An aspartate on a surface loop, followed directly by an isoleucine and a phenylalanine, gave this site its character: a negative charge beside a hydrophobic patch. The target was a peptidylprolyl isomerase from Betaproteobacteria, and the binder was a nanobody (VHH). Nothing here was measured; structures and binding effects alike were computational predictions.

Target sequence: MKIDDDALVSIDVSMSDAQDNLLEKTDAPLTYLHGHGDIFSRIEEELRGKEAGAQVRVQLEPEEAFGDYDPELITLVAVDDLGEGVAVGMKVDGASVGASEGVHTVTDIAEGMAVLDGNHPLAGSALRFEVTVIEVRAATDEEIEAADAVALPDFVRVVEPISRTLH

Starting nanobody: QVQLVQSGGGLVQAGGSLRLSCAASVRIGMNYTMGWYRQAPGKQRELVADIFGLFLKRYADSGKGRFTISRDNAKNTVYLQMNRLKPEDTAVYYCHALRLGRSRPEAWGQGTQVTVSS

Folding the sequences together gives this model.
Amino acid sequence: MKIDDDALVSIDVSMSDAQDNLLEKTDAPLTYLHGHGDIFSRIEEELRGKEAGAQVRVQLEPEEAFGDYDPELITLVAVDDLGEGVAVGMKVDGASVGASEGVHTVTDIAEGMAVLDGNHPLAGSALRFEVTVIEVRAATDEEIEAADAVALPDFVRVVEPISRTLH
Amino acid sequence: QVQLVQSGGGLVQAGGSLRLSCAASVRIGMNYTMGWYRQAPGKQRELVADIFGLFLKRYADSGKGRFTISRDNAKNTVYLQMNRLKPEDTAVYYCHALRLGRSRPEAWGQGTQVTVSS
């Protein structure tokens, strides 16, 4: 079966930096629903029309993957505001300590101040993906509906969606 | 808005196990980080474990080797299996989701108390 929209696809993935140093790989095949944004769109494009056993290699620029590095996500906070046990490498909720939302990592502590970095660890990185297609099957109507429907009751779904109606 | 519904938690003896569950109101793919934080008295809310993308897992050192994060794609749910629990694991545990990108919208679960008695 060839990969197209609403296929359930099992893949092995290896992710490397632009110098081919391995960063991560799947331990077991990853299953995704094609055409629903489960994986990076550049990888979806490369996999369309492929079959089980196919192998693709693609490089994603930062904006196609985890985004550009954003220096505005760097914040300085007083060590005293971080509570007990602060150390370099600690990962905290940025909003709780006066930084932006999301995970922040303490990257340095000096002169009573801590540097918090709210960037994704791979922000600003070009990434190389090697993908092997393991299995392709058609999703059932129930599987497609479950993927599009949130698991909550209908009364919870009356909350207005985020304004991006194209998805 | 993304909504996160937690289940699990409670009181357990040291050496015991608990499993936490968190269901998301939106589809979770490579454009989300989803996972667990905890907050003990006098400490900041700290990461326990997360999944970014569909396969990239991180663990805090405090739970490494004892805690396992996993995902059920069909149920849009993330699990935290906590084994060999210690009194220092006592905290309120929060499910967290963050959509990657410029706006970086996030959501928190309601929180659940985990208490490990010695």
């Amino acid at each position: 079966m060839k990969i197209d929209d609403d296929a359930l696809v099992s893949i092995d993935v290896s992710m490397s930096d632009a110098q081919d140093n391995l960063l991560e790989k799947t331990d077991a095949p990853l299953t995704y629903l094609h055409g629903h944004g489960d994986i990076f769109s550049r990888i979806e494009e490369e996999l369309r029309g492929k079959e089980a056993g196919a192998q693709v290699r693609v490089q994603l620029e930062p904006e196609e993957a985890f985004g550009d590095y954003d220096p505005e996500l760097i914040t300085l906070v007083a060590v005293d505001d971080l509570g007990e046990g602060v150390a370099v490498g600690m990962k905290v909720d940025g909003a709780s300590v006066g930084a932006s939302e999301g995970v922040h990592t303490v990257t340095d502590i000096a002169e009573g101040m801590a540097v918090l970095d709210g960037n994704h660890p791979l922000a600003g990185s070009a990434l190389r993906f090697e993908v092997t297609v393991i299995e392709v099957r058609a999703a059932t109507d129930e599987e497609i509906e479950a993927a599009d429907a949130v698991a909550l009751p209908d009364f919870v779904r009356v909350v207005e969606p985020i304004s991006r109606t194209l998805h | 808005q993304v909504q996160l519904v937690q289940s699990g938690g409670g009181l357990v003896q040291a050496g015991g196990s608990l499993r936490l569950s968190c269901a998301a109101s939106v589809r979770i793919g490579m454009n989300y980080t989803m996972g667990w934080y905890r907050q003990a008295p006098g400490k900041q809310r700290e990461l326990v474990a997360d999944i970014f993308g569909l396969f990239l897992k991180r663990y805090a050192d405090s739970g490494k080797g004892r805690f396992t994060i996993s995902r059920d794609n069909a149920k849009n749910t993330v699990y935290l299996q906590m084994n060999r629990l210690k009194p220092e694991d006592t905290a309120v545990y929060y499910c967290h989701a963050l959509r990657l990108g410029r706006s970086r919208p996030e959501a928190w679960g309601q929180g659940t108390q985990v208490t490990v008695s010695s």

Residues were numbered sequentially along each chain, not by an antibody scheme. In the starting model, CDR1 lay against that aspartate, D38, while CDR2 covered target V13, M15, L30 and F66. Framework residues R45 and L47 made backbone hydrogen bonds with target D93 and K91. Each trial changed the best design so far, initially the starting nanobody.

Trial 1 combined D50N in CDR2 with L98V in CDR3, where the old residues only grazed target V103 and G102, respectively. I'd call the pair a heavy loser for predicted binding. No reliable pose emerged, so contacts could not explain the loss or assign it to either change.

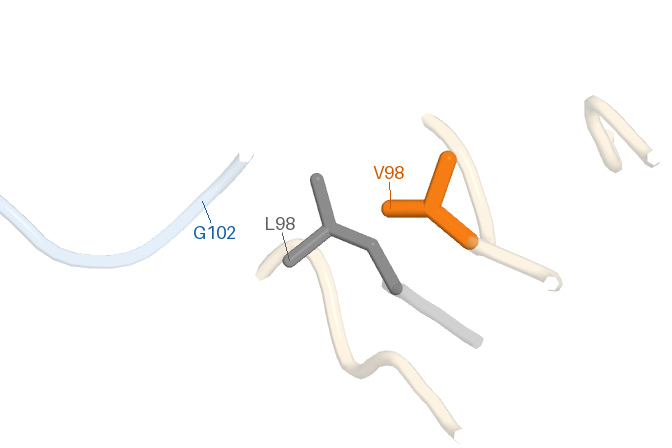
L98V is shown near target G102, with the old side chain gray, the new one orange and the target blue. The close-ups each come from a single predicted structure, whose polar contacts are dashed; a bond that most other predictions lack is treated as absent in the text.

Trial 2 paired R58F in CDR2 with L98I. R58 had rested against target K91, and L98 had brushed target G102. Predicted binding strength seemed far lower than for the best design so far. Again the model found no dependable pose, leaving the cause open.

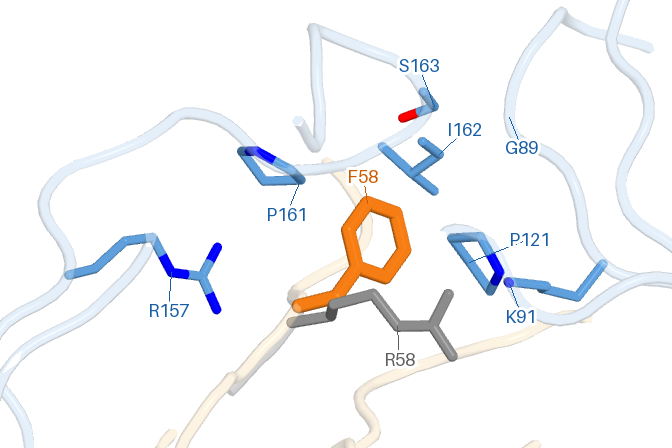
R58F is shown with target residues including G89, K91 and P121.

Trial 3 made M30A in CDR1. The methionine had touched target D38, I39 and F40, and its backbone had hydrogen-bonded to that of D38. Given M30A, the model expected essentially unaltered binding, and the change was not kept. Alanine still met I39 and F40 and made backbone bonds with target G37 and D38, suggesting that the long side chain was dispensable.

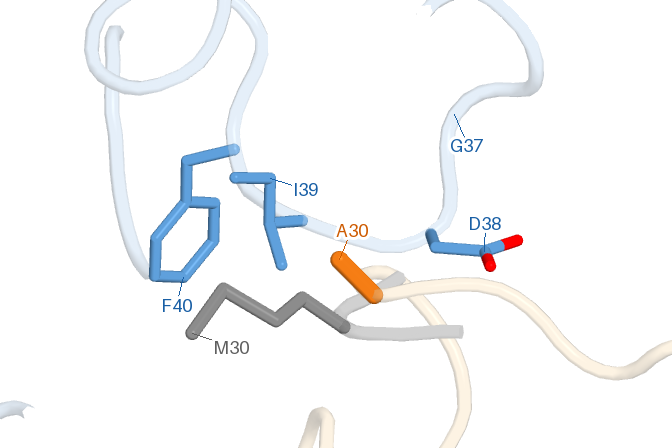
M30A is shown beside target G37, D38, I39 and F40.

Trial 4 joined F52Y in CDR2 with L98T, replacing residues that skimmed target H120 and G102. I'd call this pair a loser for predicted binding. In a shifted pose, Y52 lay against target F66 and H120, T98 had no steady partner, and binder E106 lost its packing against target E101. Either added hydroxyl might have been poorly accommodated.

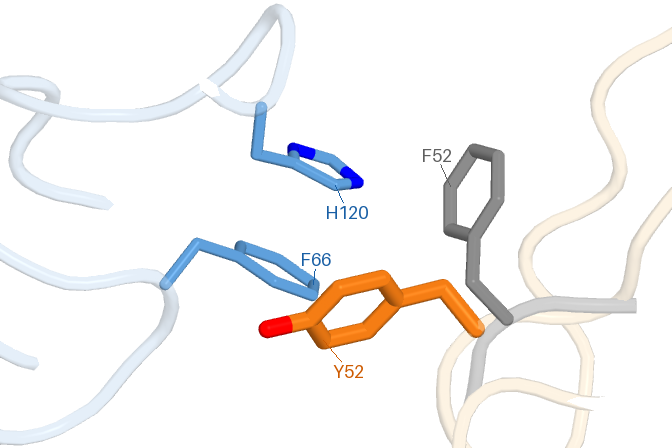
F52Y is shown with target F66 and H120.

Trial 5 tried F52A alone, removing the ring that had skimmed target H120. Predicted binding seemed stronger than for the best design so far, and F52A was carried forward. The nanobody shifted, A52 settled against H120, and binder F55 gained target M15. A smaller side chain probably let the loop seat more closely.

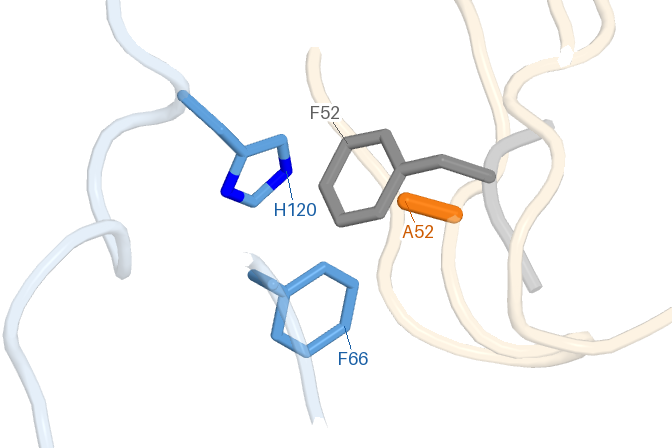
F52A is shown with target F66 and H120.

Trial 6 made R27T in CDR1. The arginine had formed a salt bridge with target D38 and lain along target L33, A147 and V150. Given R27T, the model expected greatly diminished binding. The pose moved and threonine scarcely reached D38, probably being too short to replace arginine's packing as well as lacking its charge.

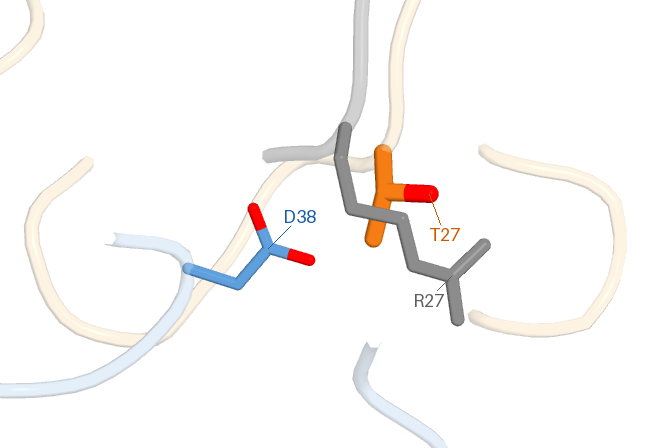
R27T is shown near target D38, with the old binder laid onto the new pose.

Trial 7 made L56I in CDR2, where leucine had touched target M15, E24, F66 and L122. I'd call L56I a winner for predicted binding, and it joined F52A. Isoleucine met the same residues in an adjusted pose. The contacts did not explain the gain, though branching nearer the backbone might have fitted better.

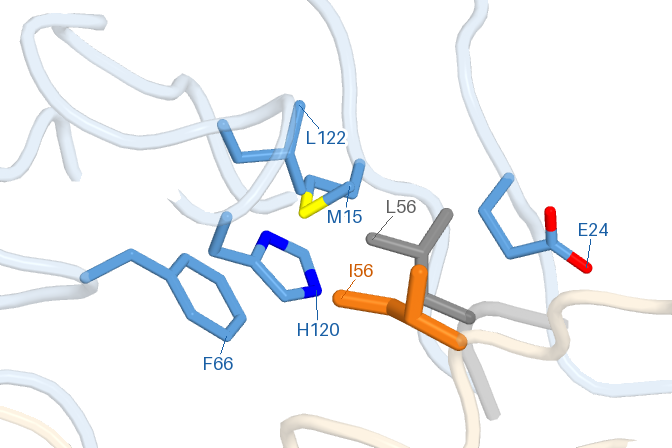
L56I is shown among target M15, E24, F66, H120 and L122.

Trial 8 made F55D in CDR2. The ring had covered target V13, M15, E24, K25 and T26. Computed binding seemed far weaker than for the best design so far. Aspartate lost that packing and sat near the like charge of E24, while binder A52 and I56 lost target H120 and L122, respectively. Lost hydrophobic burial was the likely cause, perhaps compounded by repulsion.

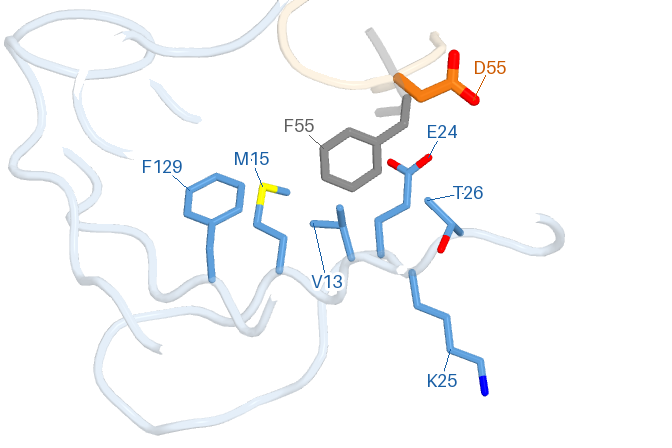
F55D is shown with target V13, M15, E24, K25, T26 and F129.

Trial 9 made G53R at a CDR2 glycine that just reached target F66. Given G53R, the model expected about the same binding, so glycine stayed. Arginine contacted target F40 and F66 and hydrogen-bonded to the backbone of target A65. However, the pose shifted, and the losses included the salt bridge from binder R45 to target D93. Gains and losses apparently cancelled.

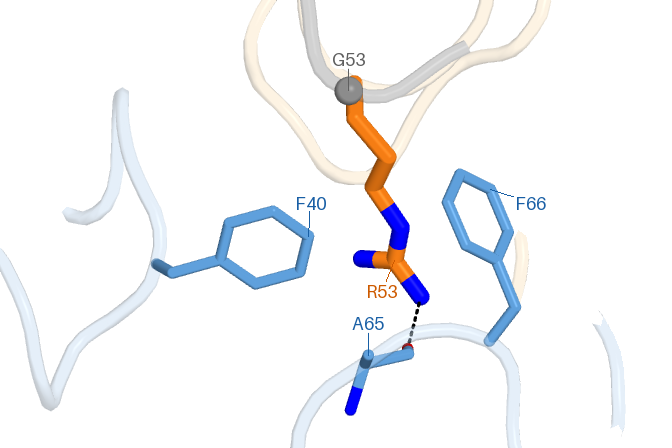
G53R is shown with target F40, A65 and F66.

Trial 10 returned to M30A, now alongside F52A and L56I. Methionine had touched target I39 and F40 and made a backbone bond with D38. Here I'd call M30A a predicted winner, and it was kept. Alanine preserved those contacts as the pose shifted. Binder L54 gained target D38 and R58 gained target P121, although A52 and I56 lost target H120 and L122. The value of this change seemed to depend on the earlier CDR2 changes.

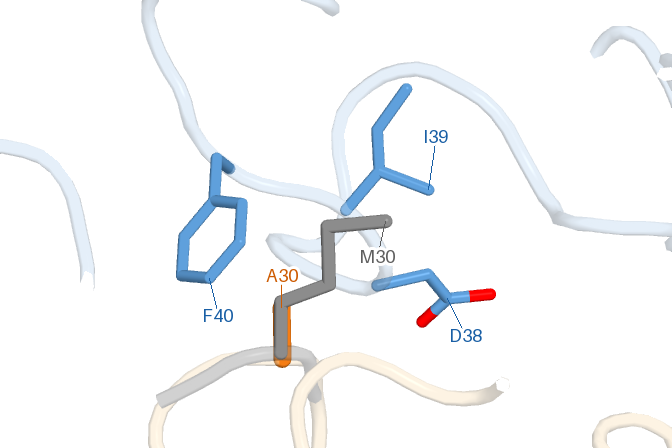
M30A is shown beside target D38, I39 and F40.

Trial 11 combined A30D with L54F in CDR2. A30 had held the target's D38 backbone, I39 and F40, while L54 had touched target L30 and D38. Predicted binding strength fell far below that of the best design so far. D30 lost the backbone bond, F54 traded D38 for I39, and binder K57 lost a salt bridge with target D27. A new carboxylate near D38 was a plausible cause, but so was the bulkier ring.

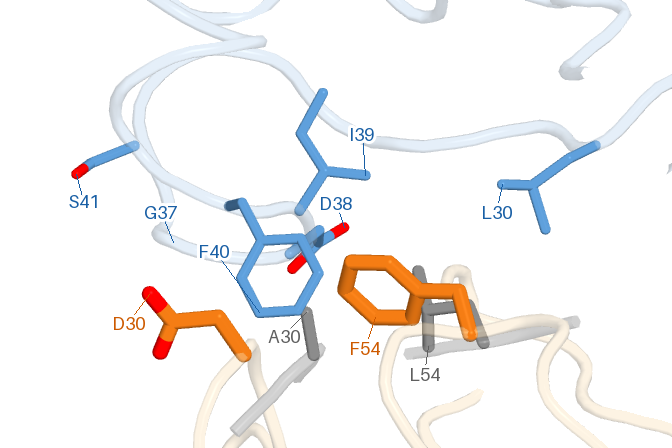
A30D and L54F are shown with target L30 and the loop from G37 to S41.

Trial 12 repeated F55D, with the ring now touching target F129 as well as V13, M15 and E24 through T26. Given this change, the model expected diminished binding. Aspartate met only target L30. Binder L54 moved onto target V13, F40 and F129, abandoning its former partners, and A30 lost its backbone bond with D38. The patch seemed to favor a hydrophobic occupant in both backgrounds.

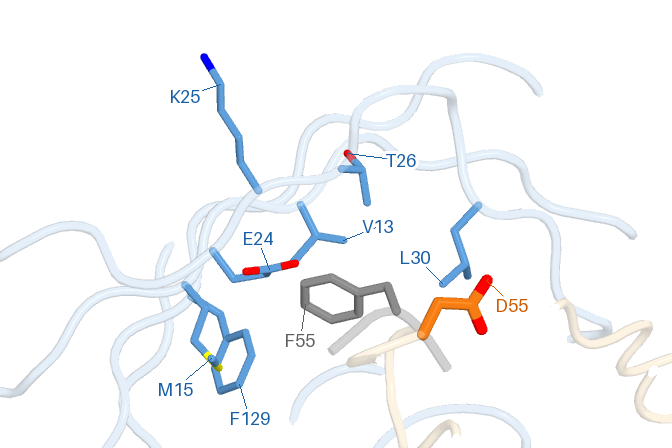
F55D is shown with target residues including V13, M15, L30 and F129.

Trial 13 made L100W in CDR3, where leucine had leaned on target F66. I'd call L100W a loser for predicted binding. Tryptophan lay against target H120 instead, suggesting that its broad ring could not fit where leucine had sat.

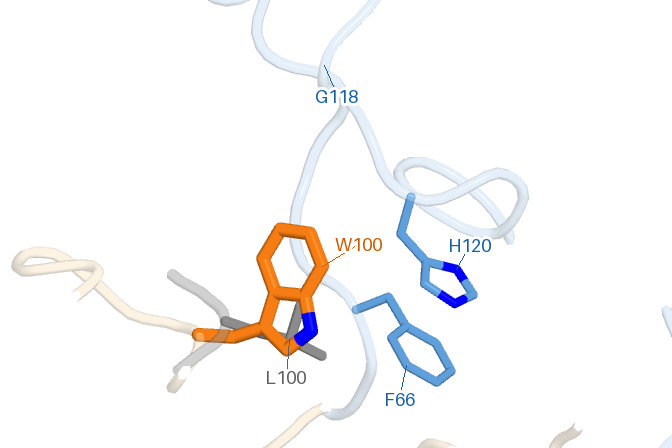
L100W is shown with target F66, G118 and H120.

Trial 14 paired R27M with R104S in CDR3. R27 had bridged to target D38 and touched L33 and A147, and R104 had hydrogen-bonded to the backbone of target E101. Predicted binding seemed level with the best design so far, and the pair was not kept. M27 lay against D38 and A147, S104 only grazed E101, and binder R102 picked up target L73 and E101 in a shifted pose. Methionine's length might have replaced much of arginine's contribution, or the CDR3 gains might have masked a loss.

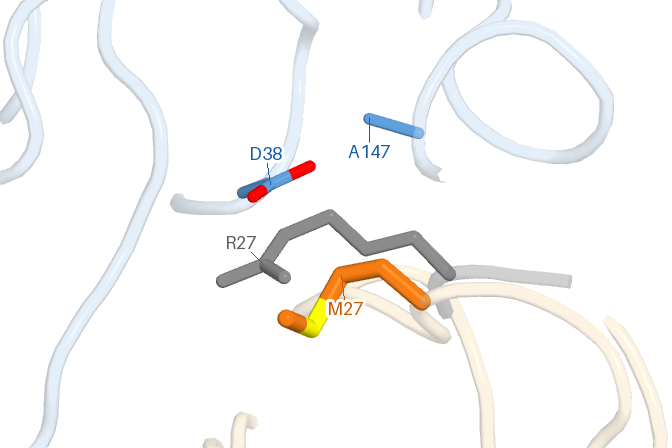
R27M is shown with target D38 and A147, with the old binder laid onto the new pose.

Trial 15 paired V26A in CDR1 with R104S. Valine had brushed target V150 and A151, and R104 had bonded to the target's E101 backbone. Given both changes, the model expected improved binding, and both were kept. The new residues made only faint contact, with target A149 and E101. As the pose shifted, however, binder R102 reached target L73 and hydrogen-bonded to the backbones of E101 and G118. That rearrangement might explain the gain, though neither change was tested alone.

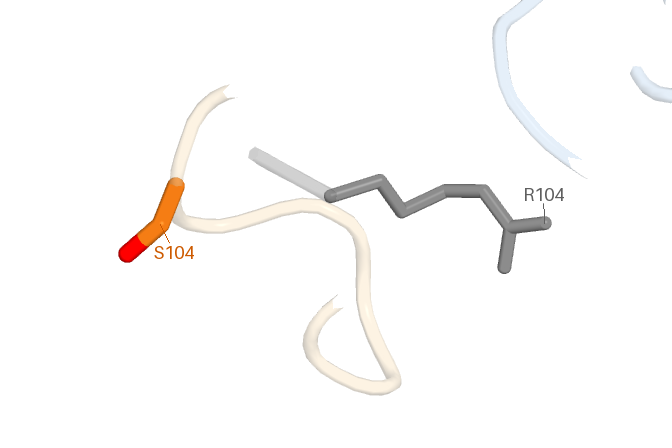
R104S is shown with the old binder laid onto the new pose and no target residue close enough to draw.

Trial 16 combined L98F and S103R in CDR3. L98 had rested on target E101, and S103 had no steady partner. I'd call the pair a predicted loser. F98 touched target E101 and G102, and R103 grazed target E72, but binder R102 and E106 lost their hydrogen bonds to the target. Added bulk at either position might have displaced the loop.

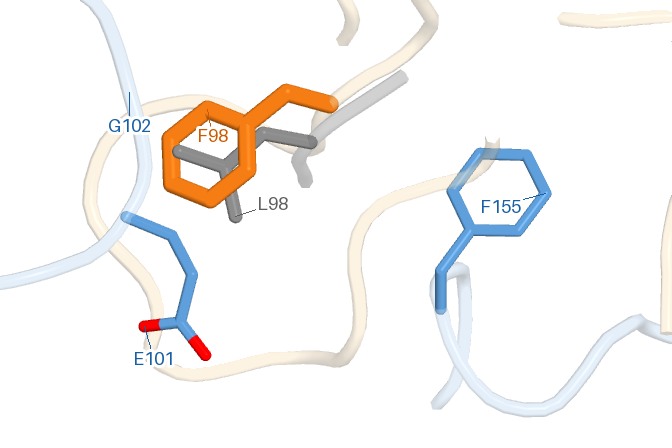
L98F is shown with target E101, G102 and F155.

The best design overall came from trial 15 and carried V26A, M30A, F52A, L56I and R104S. Its interface was modelled with confidence, and its predicted binding was far better than the starting nanobody's.

Final nanobody: QVQLVQSGGGLVQAGGSLRLSCAASARIGANYTMGWYRQAPGKQRELVADIAGLFIKRYADSGKGRFTISRDNAKNTVYLQMNRLKPEDTAVYYCHALRLGRSSPEAWGQGTQVTVSS

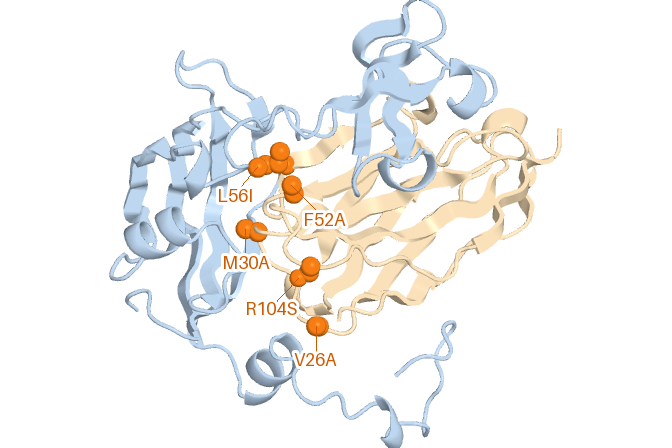
The final complex is shown with the target pale blue, the binder pale orange and the side chains that differ from the start as orange spheres.

For this target, the predictions favored a hydrophobic CDR2, with phenylalanine at 55 over target V13, M15 and F129, isoleucine at 56 against target M15 and F66, and a small residue at 52. In CDR1 they favored a long side chain at 27, such as arginine spanning target D38 and A147, and, once CDR2 had changed, alanine at 30 with its backbone bonded to the D38 loop. Small residues at 26 and 104 were favored together, with binder R102 engaging the target and L100 resting on target F66. The framework's backbone bonds to target K91 and D93 remained in the final model, although those binder positions were never varied.

The predictions disfavored aspartate at 55, threonine at 27 and tryptophan at 100, as well as A30D combined with L54F. Every variant that replaced binder L98 also lost ground, but each carried a second change, so keeping that leucine was a more tentative preference.